A lone tryptophan sits among the helices, strands and loops that form the binding site on the target, a DUF402 domain-containing protein from Promicromonospora. The site mixes hydrophobic side chains with many acidic ones.

Target sequence: MFGPDFFERLSQRMYYDLDGNPITQDQWSVLRLGAGGAHVARDHIGIYHVSTVWTGIDSAAALDDDDDHTPLIYETMVFVERLDPDGVLSEDELLDCTEQHAEMHPTREAALAGHHRATAIVREWIAKGRPEL

Starting minibinder, 71 residues: MKKKVSRAEYFSNNEDEIRDLILDIIKTKKPDEITEKIKFMILIILEIAEDADEEDRVHYFHKALRLVKEL

Predicted structure:
């Protein structure tokens, strides 16, 4: 049976400010509400939305007990923005939709570089005949 | 007339269904130390997504979904 200390130790490894300093959940909540710059970059290319944000949450901490783990607190994602509103995504389709392109980053500088890589990838997709409209 | 919607709008329109699906998946998994850490984080992220703006919600839902894939 897992007690409160077990989950509290995980919580202590989850939350980070924009500079990668560990913070509490309460501090994260305040920072998130006050942070006007949570979005690092955003581009709409054809039907694709390339979005890079600070999440401040290192979800990889649940998967990796290594003390040397570098927190991944920024992420870039590519979304298809033209979904059928009446469509019902199956479990497999819902889980699969996270595979367009996703990259997590430790810093804002790395996140911005990753964003530019993602936009280049999307432009290449369109050049190779993927739908753009 | 059928119009397409953004992923953020789709997730916001189907938030309850997506959350319920995730909750159904995680309750079928056998408890062990790693699985319980992943479930705990998924639950926190889902609570965050519930309170998030539409544009941010899509990121948090995808964060939770990536963790579900690790179960």
């Amino acid at each position: 049976m897992f007690g409160p200390d077990f989950f509290e130790r995980l919580s202590q490894r989850m939350y980070y400010d924009l500079d990668g300093n560990p913070i509490t959940q309460d501090q994260w909540s305040v920072l998130r509400l006050g942070a006007g710059g949570a979005h690092v970059a955003r581009d709409h290319i054809g039907i694709y939305h390339v979005s890079t944000v600070w999440t401040g949450i290192d979800s990889a901490a649940a998967l990796d007990d290594d003390d040397d783990h570098t927190p991944l607190i920024y992420e870039t994602m590519v979304f298809v923005e033209r979904l059928d509103p009446d469509g019902v995504l199956s479990e497999d389709e819902l889980l699969d939709c996270t595979e367009q392109h996703a990259e997590m980053h430790p810093t804002r500088e790395a996140a911005l570089a990753g964003h530019h890589r993602a936009t280049a990838i999307v432009r290449e997709w369109i050049a190779k005949g993927r739908p753009e409209l | 007339m059928k119009k397409k919607v953004s992923r953020a709008e789709y997730f916001s329109n189907n938030e309850d269904e997506i959350r319920d699906l995730i909750l159904d998946i995680i309750k079928t998994k056998k408890p062990d130390e790693i699985t319980e850490k992943i479930k705990f984080m998924i639950l926190i992220i889902l609570e965050i997504a519930e309170d998030a703006d539409e544009e941010d919600r899509v990121h948090y839902f995808h964060k939770a979904l990536r963790l579900v894939k690790e179960l």

The binder has a short strand and three helices, and the starting design is the first lead. All structures and binding outcomes here come from computation, not measurement. Changed residues always belong to the binder, and the partners they touch to the target.

The first mutant has methionine in place of Val5, glycine in place of Ala52 and methionine in place of Leu65. Val5 touches target Leu83 and Pro85, Ala52 grazes Arg32, and Leu65 meets Leu94 and Thr98. Predicted binding is about unchanged, and the lead stays. Packing against both target leucines is lost, perhaps offset by new bonds to target Arg32.

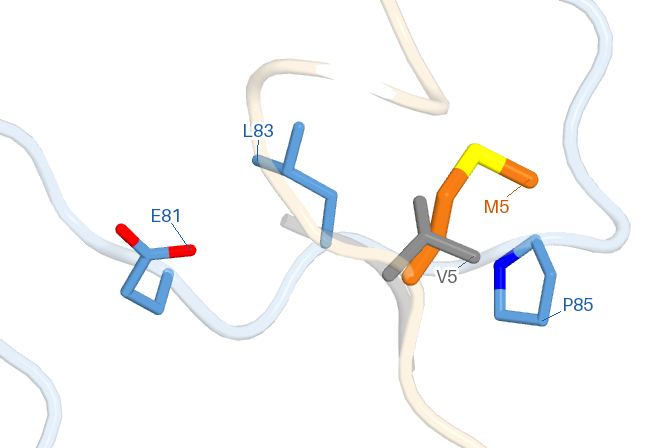
Methionine (orange) in place of Val5 (gray), with target Glu81, Leu83 and Pro85 (blue). Dashes in these pictures mark polar contacts in a single prediction; a bond that most other predictions lack is treated as absent in the text.

Next, isoleucine in place of Val5, on the strand, accompanies leucine in place of Glu70, which touches target Leu63. This mutant is predicted to bind far more weakly. No reliable pose emerges to explain why.

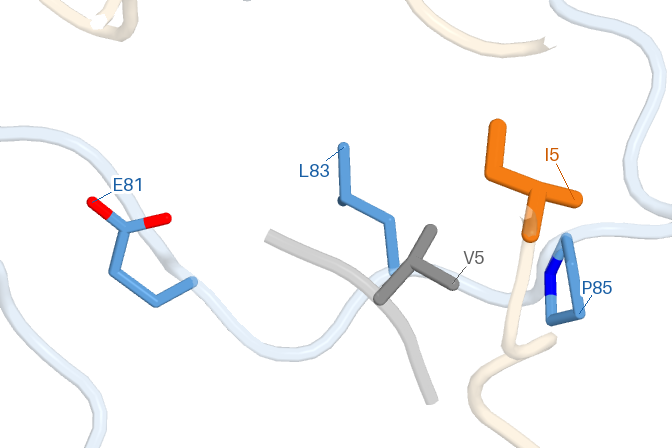
Isoleucine in place of Val5, overlaid on the earlier pose, with target Glu81, Leu83 and Pro85.

Isoleucine in place of Val5 returns with methionine in place of Glu33, which lies against target Phe2 and Phe6. The pair is predicted to bind more weakly. Met33 keeps both contacts, while Ile5 holds its backbone bond to target Leu83 but loses the packing, a possible cause.

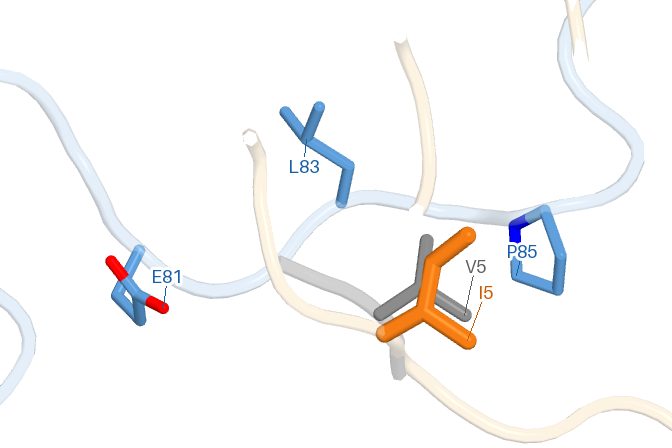
Isoleucine in place of Val5, with target Glu81, Leu83 and Pro85.

Aspartate in place of Glu36, arginine in place of Tyr60 and arginine in place of Lys69 come together. Glu36 touches target Phe2, Tyr60 skirts the Trp28 region, and Lys69 meets Leu95 and pairs with Glu99. Much weaker binding is predicted, with no dependable pose. Repulsion between binder Arg60 and target Arg32 may contribute.

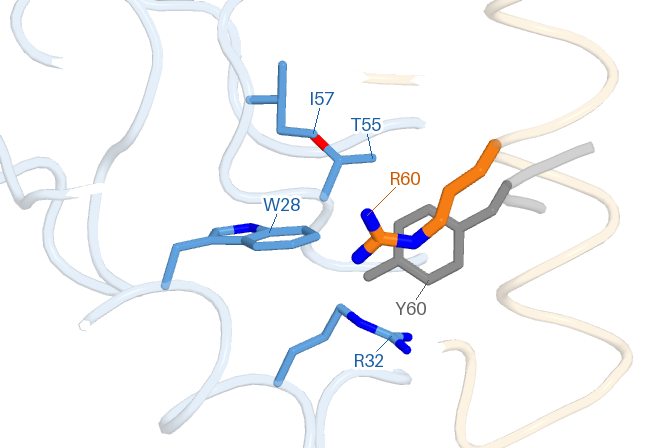
Arginine in place of Tyr60, with target Trp28, Arg32, Thr55 and Ile57.

Another mutant puts isoleucine in place of Phe40, leucine in place of Lys63 and phenylalanine in place of Leu65. Phe40 covers target Phe7 and Leu10, Lys63 bonds to Ile57, Ser59 and Glu75, and Leu65 adjoins Leu94. It is predicted to bind far more weakly, and its placement is uncertain. Leucine cannot make lysine's side-chain bonds, one plausible cost.

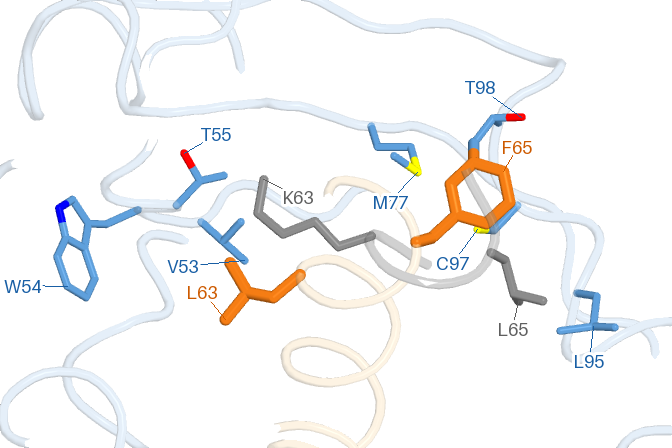
Phenylalanine in place of Leu65 and leucine in place of Lys63, with target Thr55, Met77, Leu95 and Thr98.

Glutamate in place of Ile25, which touches target Glu91, is paired with tyrosine in place of Leu67, which touches Ser59. Predicted binding holds level, so neither is kept. Tyr67 hydrogen-bonds to Ser59 and reaches target Leu63, but Glu25 makes no lasting contact, apparently an even trade.

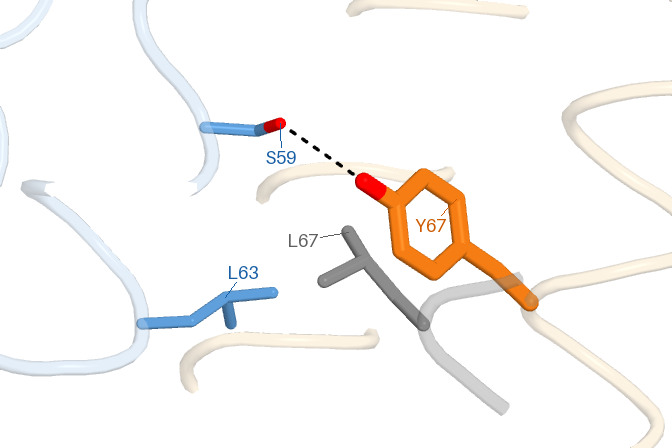
Tyrosine in place of Leu67, with target Ser59 and Leu63.

Now come glutamate in place of Arg7 and glutamate in place of Asp56. Arg7, in the first helix, contacts target Phe79, Glu81, Leu83 and Cys97, while Asp56 brushes His39. The mutant is predicted to bind more tightly and becomes the current lead. Glu7 bonds to the backbone of target Val80, and the longer Glu56 forms a salt bridge with Arg32. Either could account for the gain.

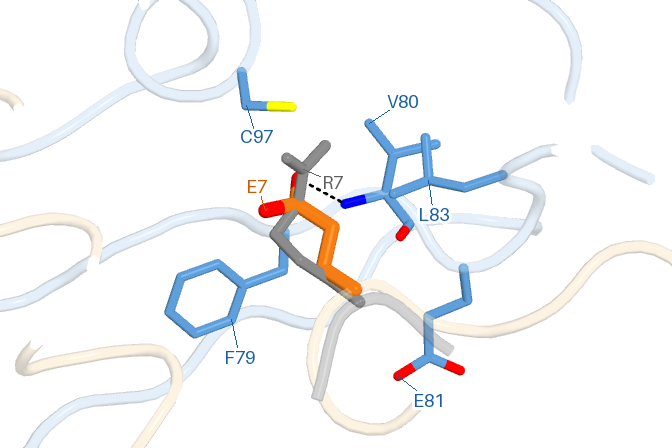
Glutamate in place of Arg7, with target Phe79, Val80, Glu81 and Leu83.

This lead receives tryptophan in place of Glu36, beside target Phe2 and Phe7, and asparagine in place of Lys63, which contacts Ile57, Ser59 and Glu75. The result is predicted to bind more weakly. Trp36 adds target Phe6, but Asn63 loses Ile57 and reduces the Glu75 salt bridge to a hydrogen bond, which may outweigh the extra packing.

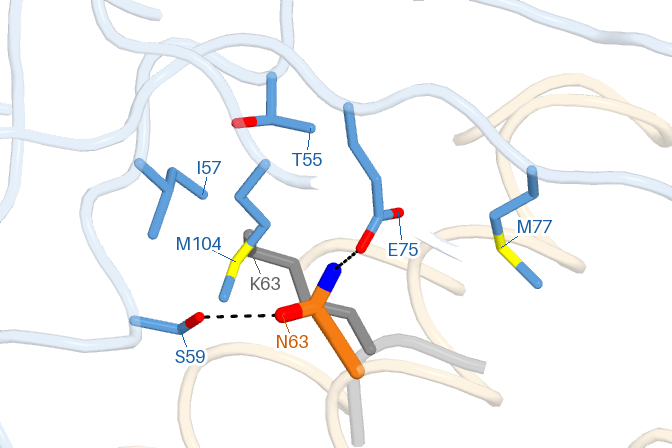
Asparagine in place of Lys63, with target Ile57, Ser59 and Glu75.

The next changes are isoleucine in place of Lys4, arginine in place of Asn14 and lysine in place of Arg66. Lys4 touches target Arg82 and Leu83, Asn14 has no steady partner, and Arg66 contacts Glu75, Thr98 and Ala102. The mutant is predicted to bind more tightly, and all three join the current lead. Ile4 meets target Glu81, Lys66 keeps Thr98, and Arg14 forms a salt bridge with Asp84 while bonding to the backbone of Pro85 and Gly87. The binder's strand also switches its backbone pairing to target Arg82 and Asp84. Arginine's reach and charge seem suited to this acidic loop, though its effect is not isolated.

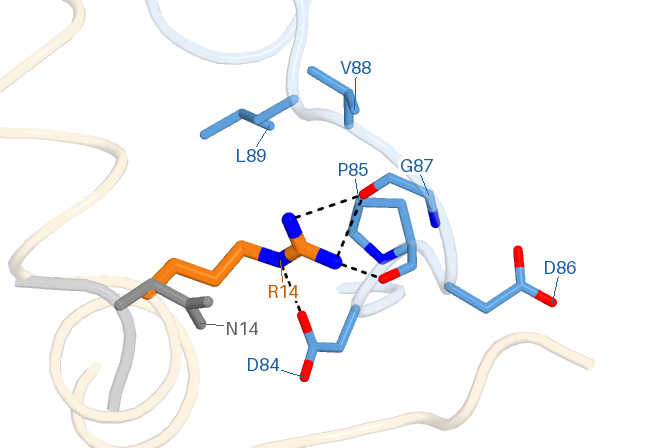
Arginine in place of Asn14, with target Asp84, Pro85 and Gly87.

Leucine in place of Ile25, alanine in place of Glu56 and serine in place of Val68 alter contacts with target Glu91, His39 and Leu95, respectively. This mutant is predicted to bind much more weakly. All three contacts fade or vanish, suggesting that side-chain size and shape matter here.

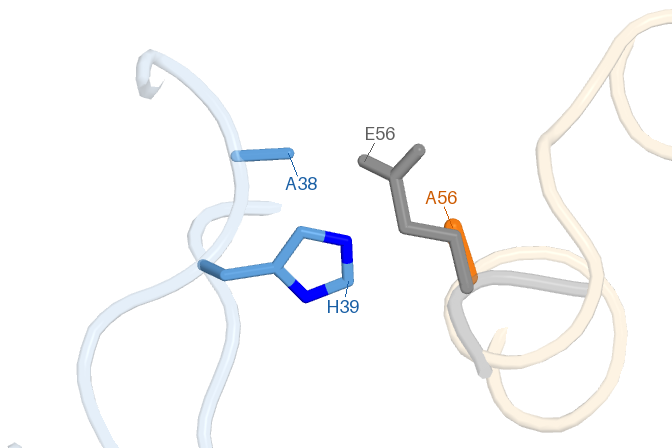
Alanine in place of Glu56, with target Ala38 and His39.

Glutamate in place of Val5 comes with histidine in place of Ile25 and isoleucine in place of Asp32. Val5 contacts target Arg82 and Asp84, Ile25 meets Glu91, and Asp32 grazes Phe2. Predicted binding falls steeply. His25 gains a hydrogen bond to Glu91, but the strand slips back to pairing with target Leu83, perhaps because Glu5 avoids the acidic Asp84.

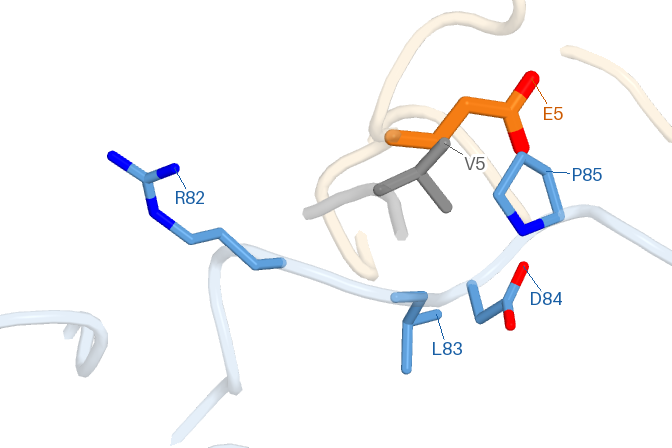
Glutamate in place of Val5, with target Arg82, Leu83, Asp84 and Pro85.

Consider serine in place of Glu7, valine in place of Arg14 and phenylalanine in place of Lys37. The original residues form salt bridges with target Arg82, Asp84 and Asp65, respectively. The mutant is predicted to bind far more weakly. Phe37 retains packing against target Phe6 and Leu10, but the pose shifts and backbone bonds along the strand break, plausibly because those charged anchors are gone.

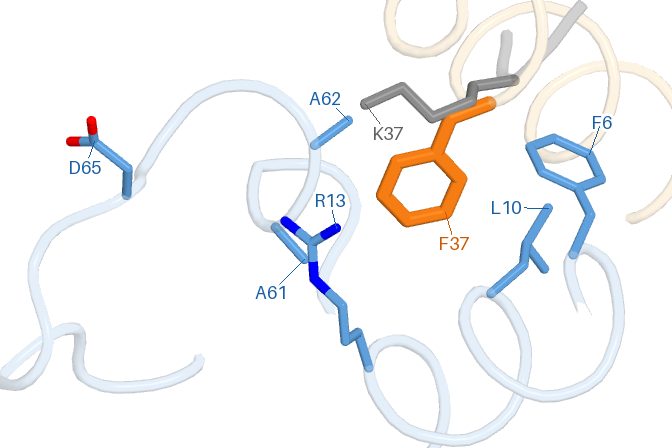
Phenylalanine in place of Lys37, with target Phe6, Leu10, Arg13 and Asp65.

Serine in place of Lys37 is combined with proline in place of Asp51 and lysine in place of Glu70. Lys37 spans target Phe6, Leu10 and Asp65, Asp51 brushes Arg32, and Glu70 touches Leu63. Binding is predicted to weaken greatly. Lys70 keeps its contact, while Ser37 reaches only target Ala62. The lost span may be costly, and proline may disturb the second helix.

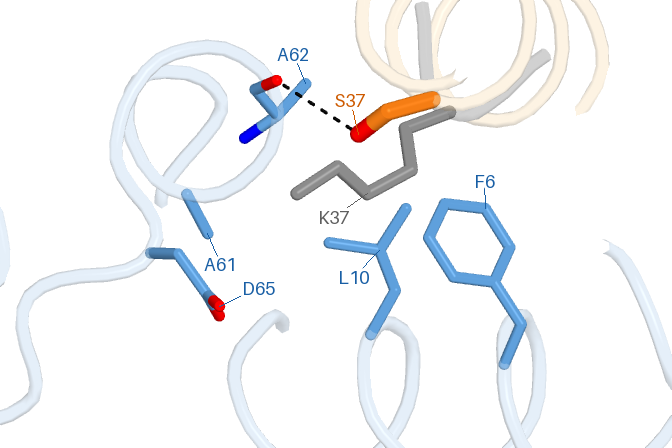
Serine in place of Lys37, with target Phe6, Leu10, Ala62 and Asp65.

Methionine in place of Leu21, beside target Leu94, accompanies threonine in place of His59. From the third helix, His59 hydrogen-bonds to target Ser51 and Glu75 and rests on Val53, Met77 and Phe79. This pair is predicted to bind more weakly. Met21 broadens its contacts, but Thr59 keeps only Met77, probably being too short to span the target's strands.

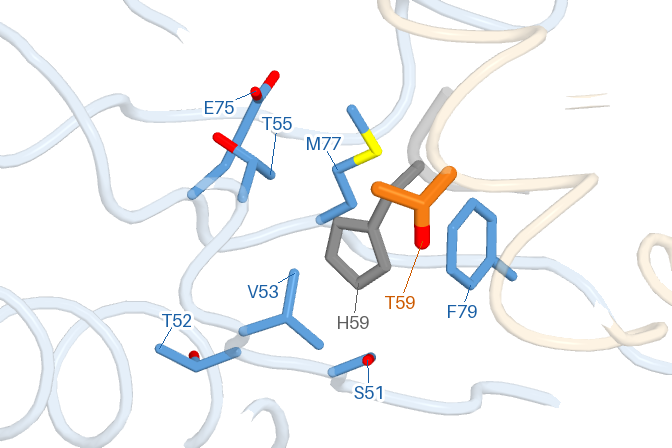
Threonine in place of His59, with target Ser51, Glu75, Met77 and Phe79.

Another mutant carries arginine in place of Lys2, tyrosine in place of Glu7 and alanine in place of Glu55. Lys2 touches target Leu83 and Pro85, while the glutamates pair with Arg82 and Arg42, respectively. It is predicted to bind far more weakly and finds no convincing pose. Removing both acidic partners is a likely reason.

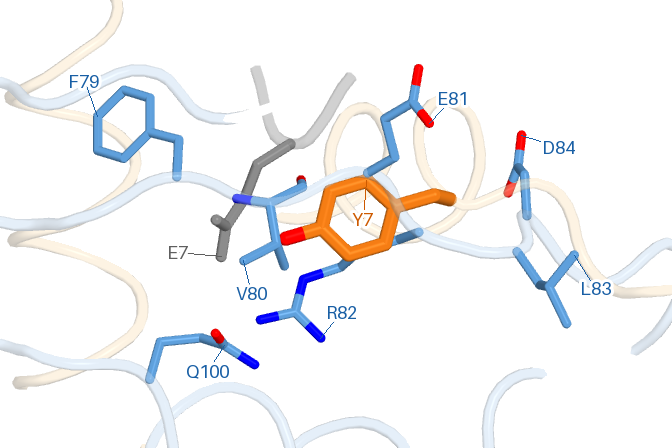
Tyrosine in place of Glu7, overlaid on the earlier pose, with target Phe79, Val80 and Arg82.

Tryptophan in place of Tyr10, which lies against target Arg82 and Asp84, joins asparagine in place of His59, the partner of Ser51 and Glu75. Much weaker binding is predicted, and the pose is unresolved. Tryptophan may crowd its neighbours, and asparagine may miss the packing of histidine's ring.

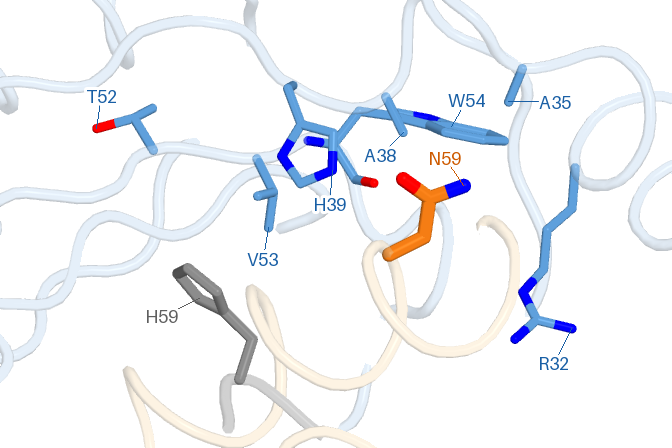
Asparagine in place of His59, overlaid on the earlier pose, with target His39, Thr52 and Val53.

The best design overall, predicted to bind far more tightly than the start, carries Ile4, Glu7, Arg14, Glu56 and Lys66: MKKIVSEAEYFSNREDEIRDLILDIIKTKKPDEITEKIKFMILIILEIAEDADEEERVHYFHKALKLVKEL

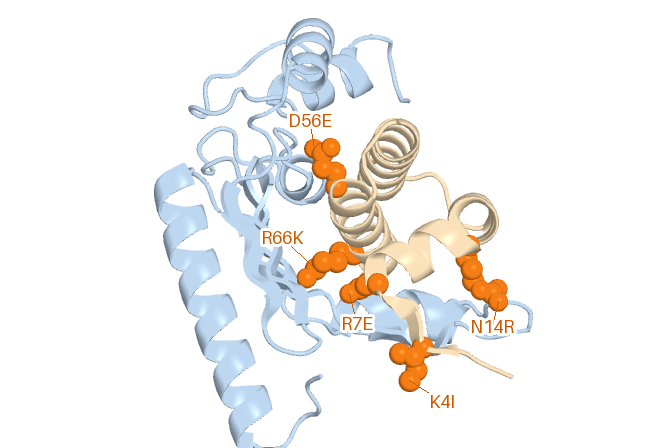
The final complex, with the target pale blue, the binder pale orange and changed side chains as orange spheres.

The predictions favor a binder that pairs its backbone with the target between Val80 and Asp84, supported by complementary charges: binder Glu7 against target Arg82, Arg14 against Asp84, Lys37 against Asp65, and Glu55 against Arg42. On the target's strands they favor histidine at binder position 59, which both packs and hydrogen-bonds, with lysine nearby at 63. Hydrophobic binder residues, including Phe40, Met41, Leu65 and Val68, cover the flanking patches.

Because the changes come in groups, the cautions are inferences: avoid shortening or neutralizing the charged anchors, replacing His59 with a smaller residue, or putting polar side chains at binder positions 5 and 68.